Mutating a minibinder against tRNA 2-thiouridine synthesizing protein D

The target was tRNA 2-thiouridine synthesizing protein D from Umboniibacter.

Target sequence: MKFSLLISCAPQLSEMHHNALSFAQAVLDSGHTLESVFFWGEGTSTALKTSVSPRDEHDAATLWRDIAALGGTDLNVCIASATRRGILNKSEAKRHDLPDATVASGFNIVGLGALIEAELSADRVVRF

Starting binder sequence: MEEIDGYRIPITFDEEKGTYSVYAFDKNGNIIAYAEDIESLEEVKELVAVLFKFLEDIVKERQ

Co-folded model of the target and the binder:
């Protein structure tokens, strides 16, 4: 099956974000395809470049990049949710006269159309 | 219903939509993952198998 995930929980607020990472790994371990992961709402904070983890912990962005490398998975961030939270790619930062992008590497800021396309392409969408 | 270490995966059917929903619950009754609008029982079975694997991995991490 082709899976896509929708993640609305912030990495610091609940175990649910860790559960999403564990489910993504289970999809790959079961021989299924993880096509994309969509971060929206509070979940977009995962992609904030300046969001750092305490000592001896991997940050969530790094863990998701590892999953994406294993599965060839797209890591997508809702543009509306991202903008509200100061998460900008280079073109968006320039548009607002800011010196640099704030989106973490490996994440793509996308519009609602990309979410709709992923829902049409995936066999199953699982929400966290 | 699948169950491991207090985690549960009940399946519900919405007669109005004609679709299934699958919810994974933790030991305290909190939803930890879900999917809705599933059209076929075969898809439900495949999803439940992946969810059960995911729960096994969570339980193993606590040991």
């Amino acid at each position: 099956m082709k899976f896509s995930l929708l993640i609305s929980c912030a990495p610091q607020l609940s175990e649910m974000h860790h559960n999403a990472l564990s489910f993504a790994q289970a999809v790959l371990d079961s021989g299924h395809t993880l096509e994309s992961v969509f971060f929206w709402g509070e979940g977009t904070s995962t992609a904030l470049k300046t969001s750092v983890s305490p000592r001896d912990e991997h940050d969530a962005a790094t863990l998701w990049r590892d999953i994406a490398a294993l599965g060839g998975t797209d890591l997508n961030v809702c543009i509306a949710s991202a903008t509200r939270r100061g998460i900008l790619n280079k073109s968006e930062a320039k548009r607002h006269d800011l010196p640099d992008a704030t989106v973490a590497s490996g994440f793509n800021i996308v519009g609602l159309g990309a979410l709709i396309e992923a829902e049409l392409s995936a066999d199953r969408v699982v929400r966290f | 219903m699948e169950e491991i270490d207090g985690y549960r995966i009940p399946i519900t059917f919405d007669e109005e939509k004609g679709t299934y929903s699958v919810y994974a619950f933790d030991k305290n009754g909190n939803i930890i993952a879900y999917a809705e609008d599933i059209e076929s029982l075969e898809e439900v079975k495949e999803l439940v198998a992946v969810l059960f694997k995911f729960l096994e991995d969570i339980v193993k991490e606590r040991q």

All structures and outcomes described here are computed predictions, and none has been tested experimentally.

In the first round, I38W/L51N was predicted to hurt binding. In the starting binder, loop residue Ile38 lay against target Arg124, and helix residue Leu51 against target Phe23. The mutant could not be placed reliably on the target. A polar asparagine may have suited the aromatic ring poorly, although the bulky tryptophan could also have been responsible.

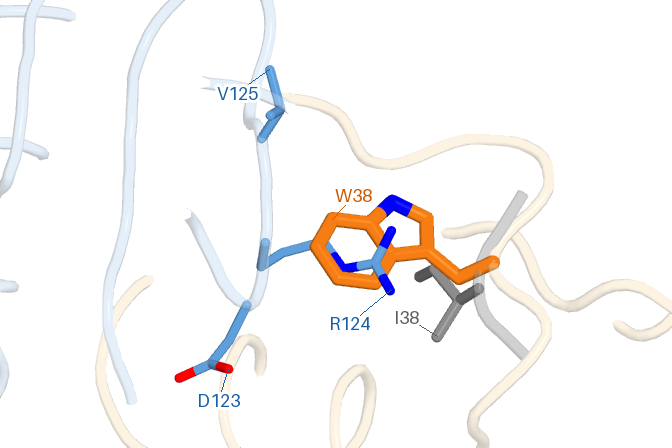
I38W overlaid on the parent's pose near target Asp123, Arg124 and Val125, with the old side chain gray, the new one orange and target residues blue. Throughout, dashed lines are the polar contacts of just the one model drawn; some don't hold up in repeat predictions, and the text doesn't count them.

With D37L/F54R, binding was expected to decrease relative to the parent sequence. The binder's Asp37 had only grazed target Arg124 from a loop, whereas its helical Phe54 had covered target Asn19, Ser22 and Phe23. No dependable complex emerged, possibly because a long, charged arginine was hard to accommodate on that uncharged patch.

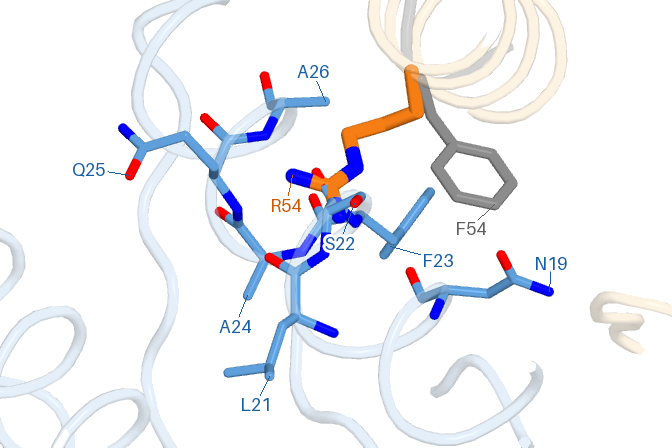
F54R overlaid on the parent's pose, with target Asn19, Ser22, Phe23 and Ala26.

The K45R mutant preserved predicted binding and was not adopted. Lys45, on the binder helix, had no lasting contact with the target, and arginine kept its charge, although the mutant's placement was uncertain.

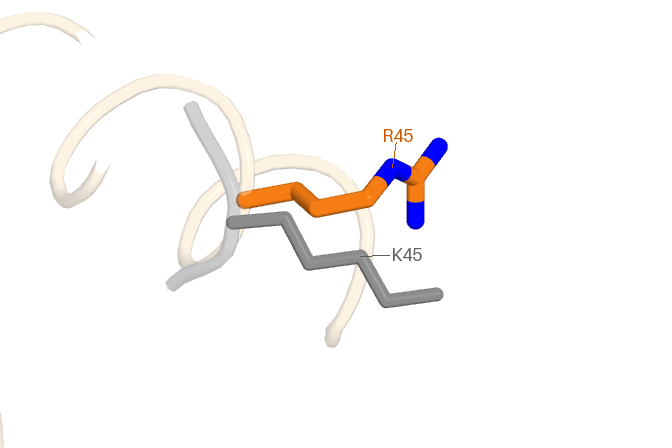
K45R, with no target residue near enough to draw.

Once I32F/A35Q was in the sequence, computed affinity was lower. Both positions lay on the binder strand that paired with the target's backbone, where Ile32 had brushed target Met16, Asn19 and Phe128, and Ala35 had rested on target Arg124. Larger side chains may have crowded this pairing, but the model was too uncertain to show it.

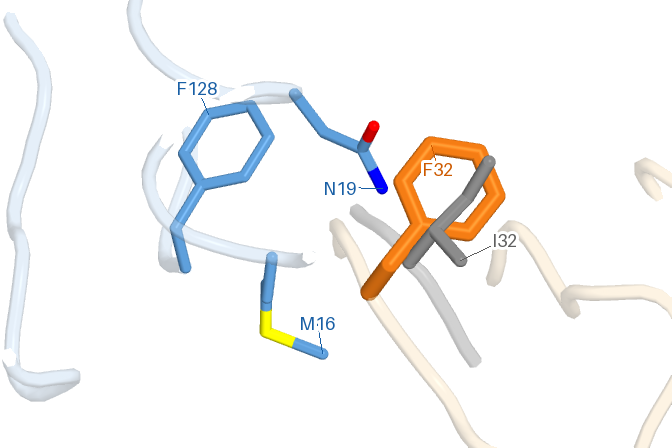
I32F beside target Met16, Asn19 and Phe128.

E36M yielded a binder predicted to be equivalent to the parent sequence, which was retained. This binder loop residue hydrogen-bonded to target Arg124 through its backbone both before and after, which probably explains why the side chain mattered little.

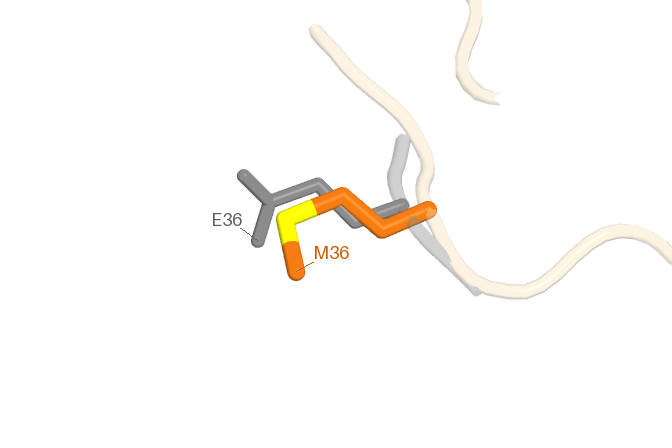
E36M, with no target residue within drawing range.

L47G/I58H appeared to harm binding in the model. On the binder helix, Leu47 had lightly touched target Phe3, Phe23, Arg124 and Val126, and Ile58 had just reached target Asn19 and Ser22. The mutant had no well-defined binding mode. Glycine removes nonpolar surface and tends to destabilize helices, but its effect was not separated from that of the histidine.

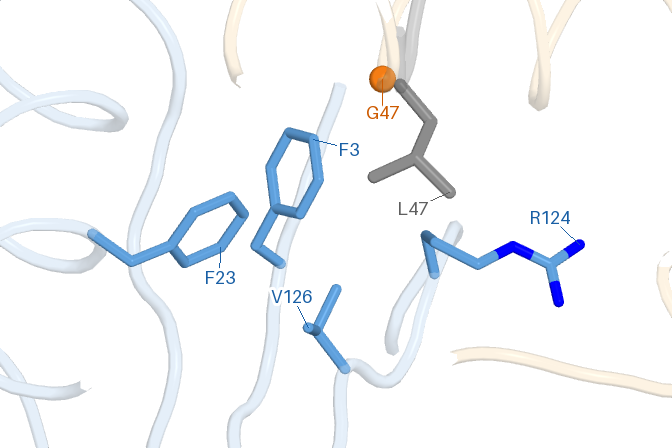
L47G overlaid on the parent's pose, with target Phe3, Phe23, Arg124 and Val126.

For D37E/V50I, binding was expected to fall below that of the parent sequence. The loop mutation was conservative and peripheral, while Val50 of the binder helix had nestled among target Phe3, Phe23, Ala26 and Val27. This hydrophobic site may have lacked room for isoleucine, though there was no trustworthy mutant structure to confirm it.

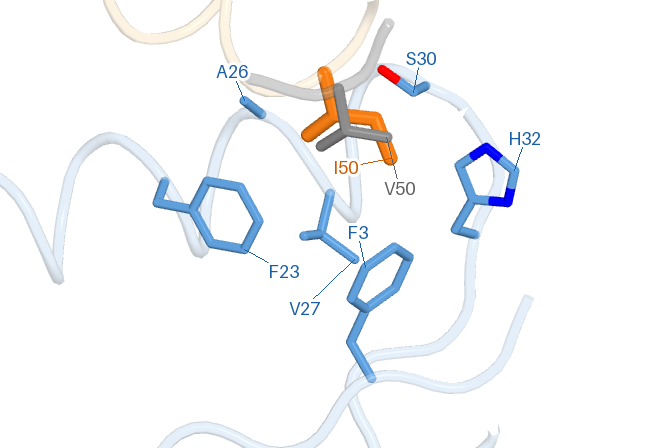
V50I among target Phe3, Phe23, Ala26 and Val27.

The A33L/E61R mutant showed diminished predicted binding and no settled position on the target. Binder strand residue Ala33 had sat against target Phe128, and helix residue Glu61 had hydrogen-bonded to target His18. Either added bulk at the first site or charge reversal at the second could account for the loss.

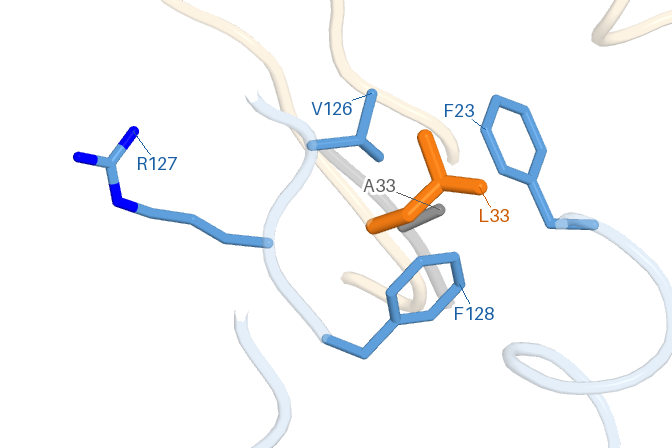
A33L with target Phe23, Val126, Arg127 and Phe128.

With A33S/A35I in place, modelled affinity dropped, and the new contacts could not be assigned. The binder strand now carried a polar group where it had met target Phe128 and a branched side chain where it had met target Arg124. Either might have disturbed the close approach of the strands.

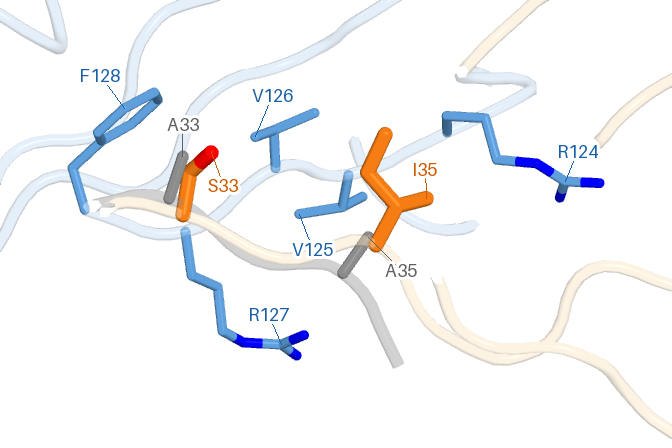
A33S and A35I alongside target Arg124 through Phe128.

E43L produced what was predicted to be a looser binder. Glu43 of the binder helix had formed a salt bridge with target Arg124, which leucine cannot do. Although the mutant's geometry was unresolved, this single mutation suggested that the charge pair was valuable.

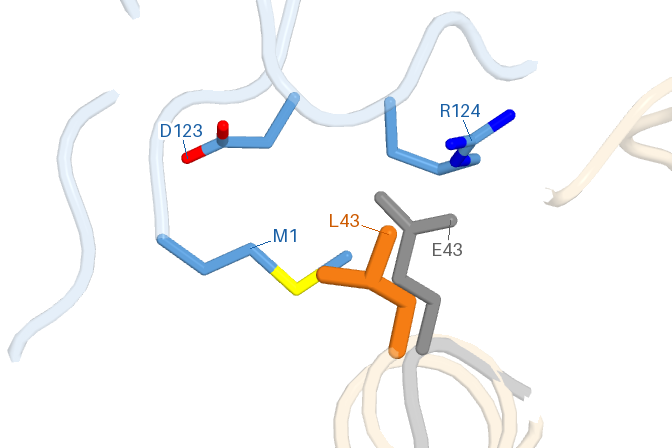
E43L near target Met1, Asp123 and Arg124.

F54S was predicted to help binding greatly, and the mutant became the parent sequence. Binder Ser54 kept the contacts with target Ser22 and Phe23, gave up that with Asn19, and added a backbone hydrogen bond to Ser22. Binder Ile32 now packed against target Asn19, and binder Ile58 against target Asn19 and Ser22. The phenylalanine had probably been too large, holding its neighbors away from the target helix.

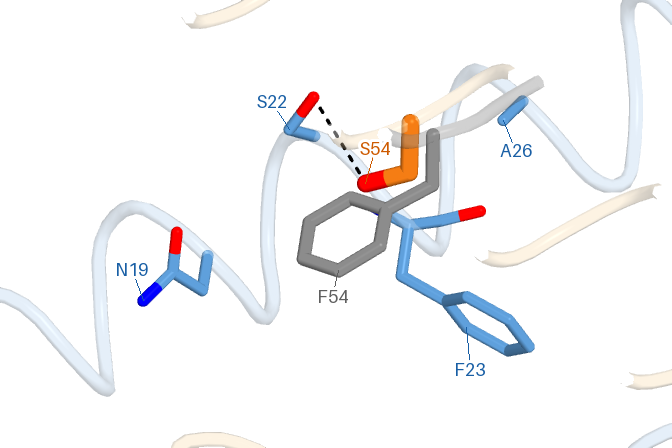
F54S with target Asn19, Ser22, Phe23 and Ala26.

On adding K53Q/D57E, binding was expected to decrease relative to the new parent. On the binder helix, Gln53 kept the contact with target Ala26 and hydrogen-bonded to target Ser30, but lost the lysine's contact with target Asp29. Binder Asp57 had been close to that same acid, whereas Glu57 skimmed target Ser22. Binder Glu46 also gained contact with target His32. Losing a positive charge near target Asp29 may have outweighed these apparent gains.

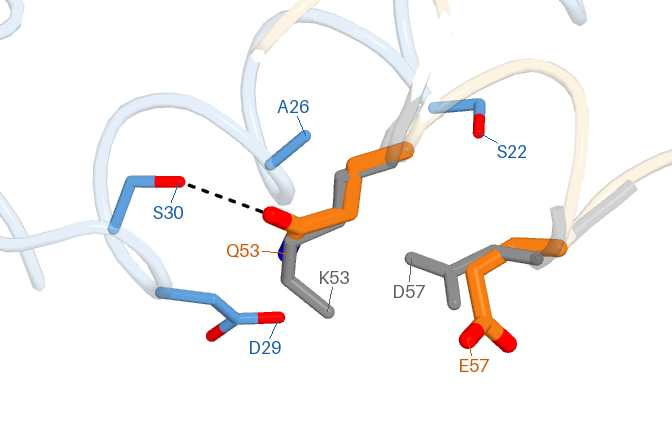
K53Q and D57E with target Ser22, Ala26, Asp29 and Ser30.

The N30R/A35S mutant had enhanced predicted binding, and both mutations were carried forward. Binder loop position 30 made no persistent contact before or after. On the strand, Ala35 had only grazed target Arg124 and Val125 in this parent, but Ser35 hydrogen-bonded to Arg124 and the backbone of Val125 and packed against target Val126. Binder Leu47 also settled against target Arg124. The small hydroxyl group was the likelier cause, though it was not tested alone.

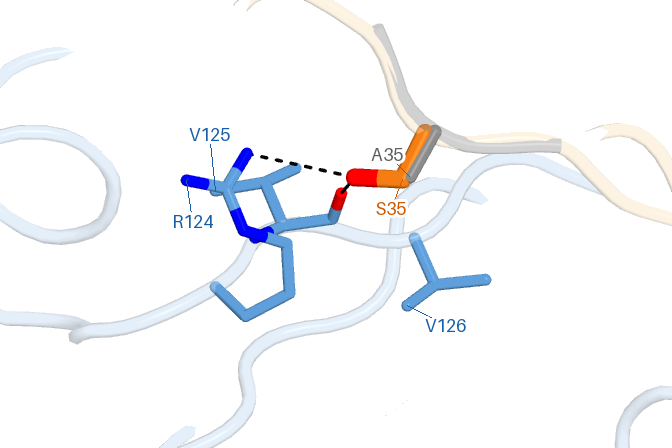
A35S beside target Arg124, Val125 and Val126.

Once Y34D/K53I was introduced, computed affinity was about unchanged, and the parent sequence stood. Binder Asp34 kept the tyrosine's backbone hydrogen bond and packing with target Arg127 and added a salt bridge to it, as did binder Glu36. Ile53 on the binder helix still lay against target Ala26. The contacts did not explain why the new charge pairs brought no net benefit.

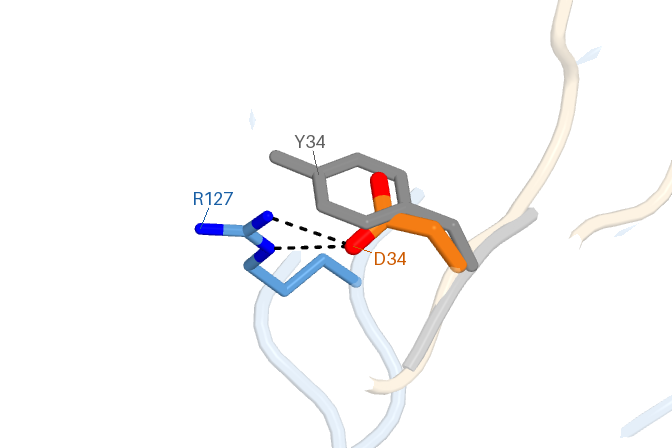
Y34D with target Arg127.

I58V gave a binder modelled as comparable to the parent and was not kept. Ile58 of the binder helix had contacted target His18, Asn19 and Ser22, while the shorter valine retained only His18. The lost packing apparently contributed little.

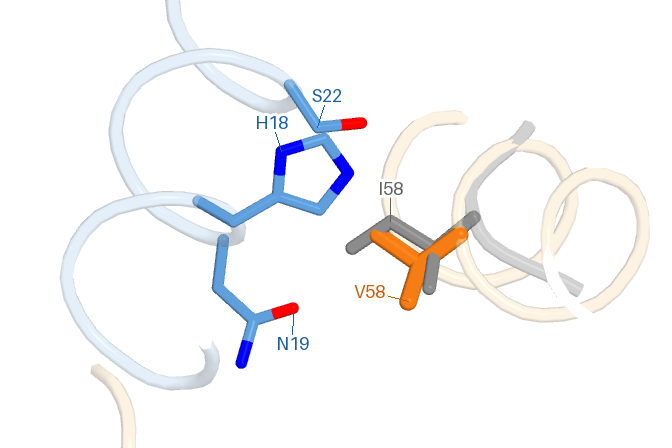
I58V near target His18, Asn19 and Ser22.

S35F/S54W was predicted to hurt binding severely, and no credible complex was obtained. Aromatic rings replaced the binder serines that had hydrogen-bonded to target Arg124 and Val125 on one side and Ser22 on the other. The result was consistent with limited room at one or both sites.

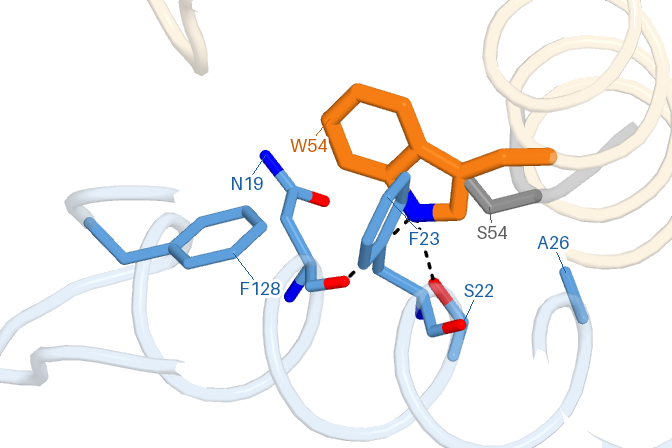
S54W with target Asn19, Ser22, Phe23, Ala26 and Phe128.

With I31L/E46I, binding was expected to increase over the parent sequence, and both mutations were kept. Binder loop residue 31 remained in glancing contact with target Met16. On the binder helix, Ile46 lost the glutamate's hydrogen bond to target His32 but still packed against target Met1 and His32. A nonpolar side chain may have suited this surface better, although a contribution from binder Leu31 could not be excluded.

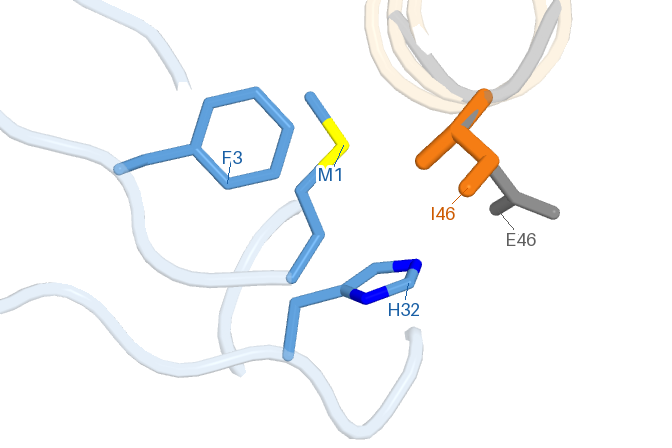
E46I with target Met1, Phe3 and His32.

The best design overall carried N30R/I31L/A35S/E46I/F54S. It was predicted to bind far better than the starting binder, with a confidently modelled interface.

Final binder sequence: MEEIDGYRIPITFDEEKGTYSVYAFDKNGRLIAYSEDIESLEEVKILVAVLFKSLEDIVKERQ

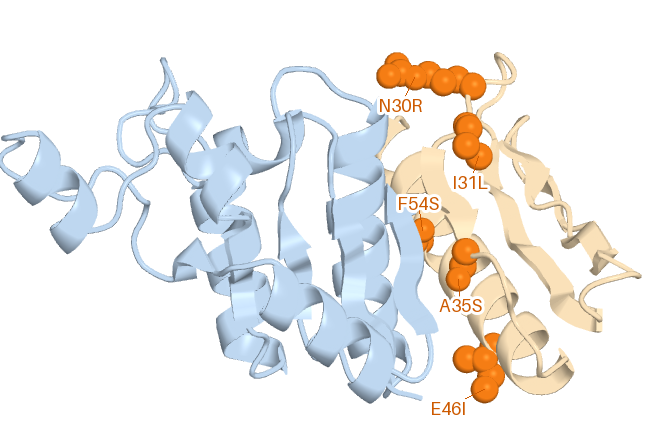
The final complex, with the target pale blue, the binder pale orange and the side chains that differ from the start as orange spheres.

The predictions favored a binder that set a strand against target Arg124 to Phe128 and a helix against the target helix bearing Phe23. On the binder strand, Tyr34 supplied backbone pairing with target Arg127, flanked by a small nonpolar Ala33 and a small hydrogen-bonding Ser35. Target Arg124 was further engaged by the binder's acidic Glu43, the backbone of its residue 36 and its Ile38. On the binder helix, aliphatic side chains at 47, 50 and 51 covered the patch around target Phe23, with another at 46 against target Met1 and His32, while Glu61 reached target His18. The clearest preference was for a small serine at binder position 54.

The predictions argued against removing the binder's acid at 43 and, less certainly because the mutations mostly came in pairs, against bulk at 33, 35 or 54 and against disturbing its Leu47, Val50 or Leu51. Extra salt bridges to target Arg127 brought no evident advantage, and the largest predicted gain came from making an interface side chain smaller.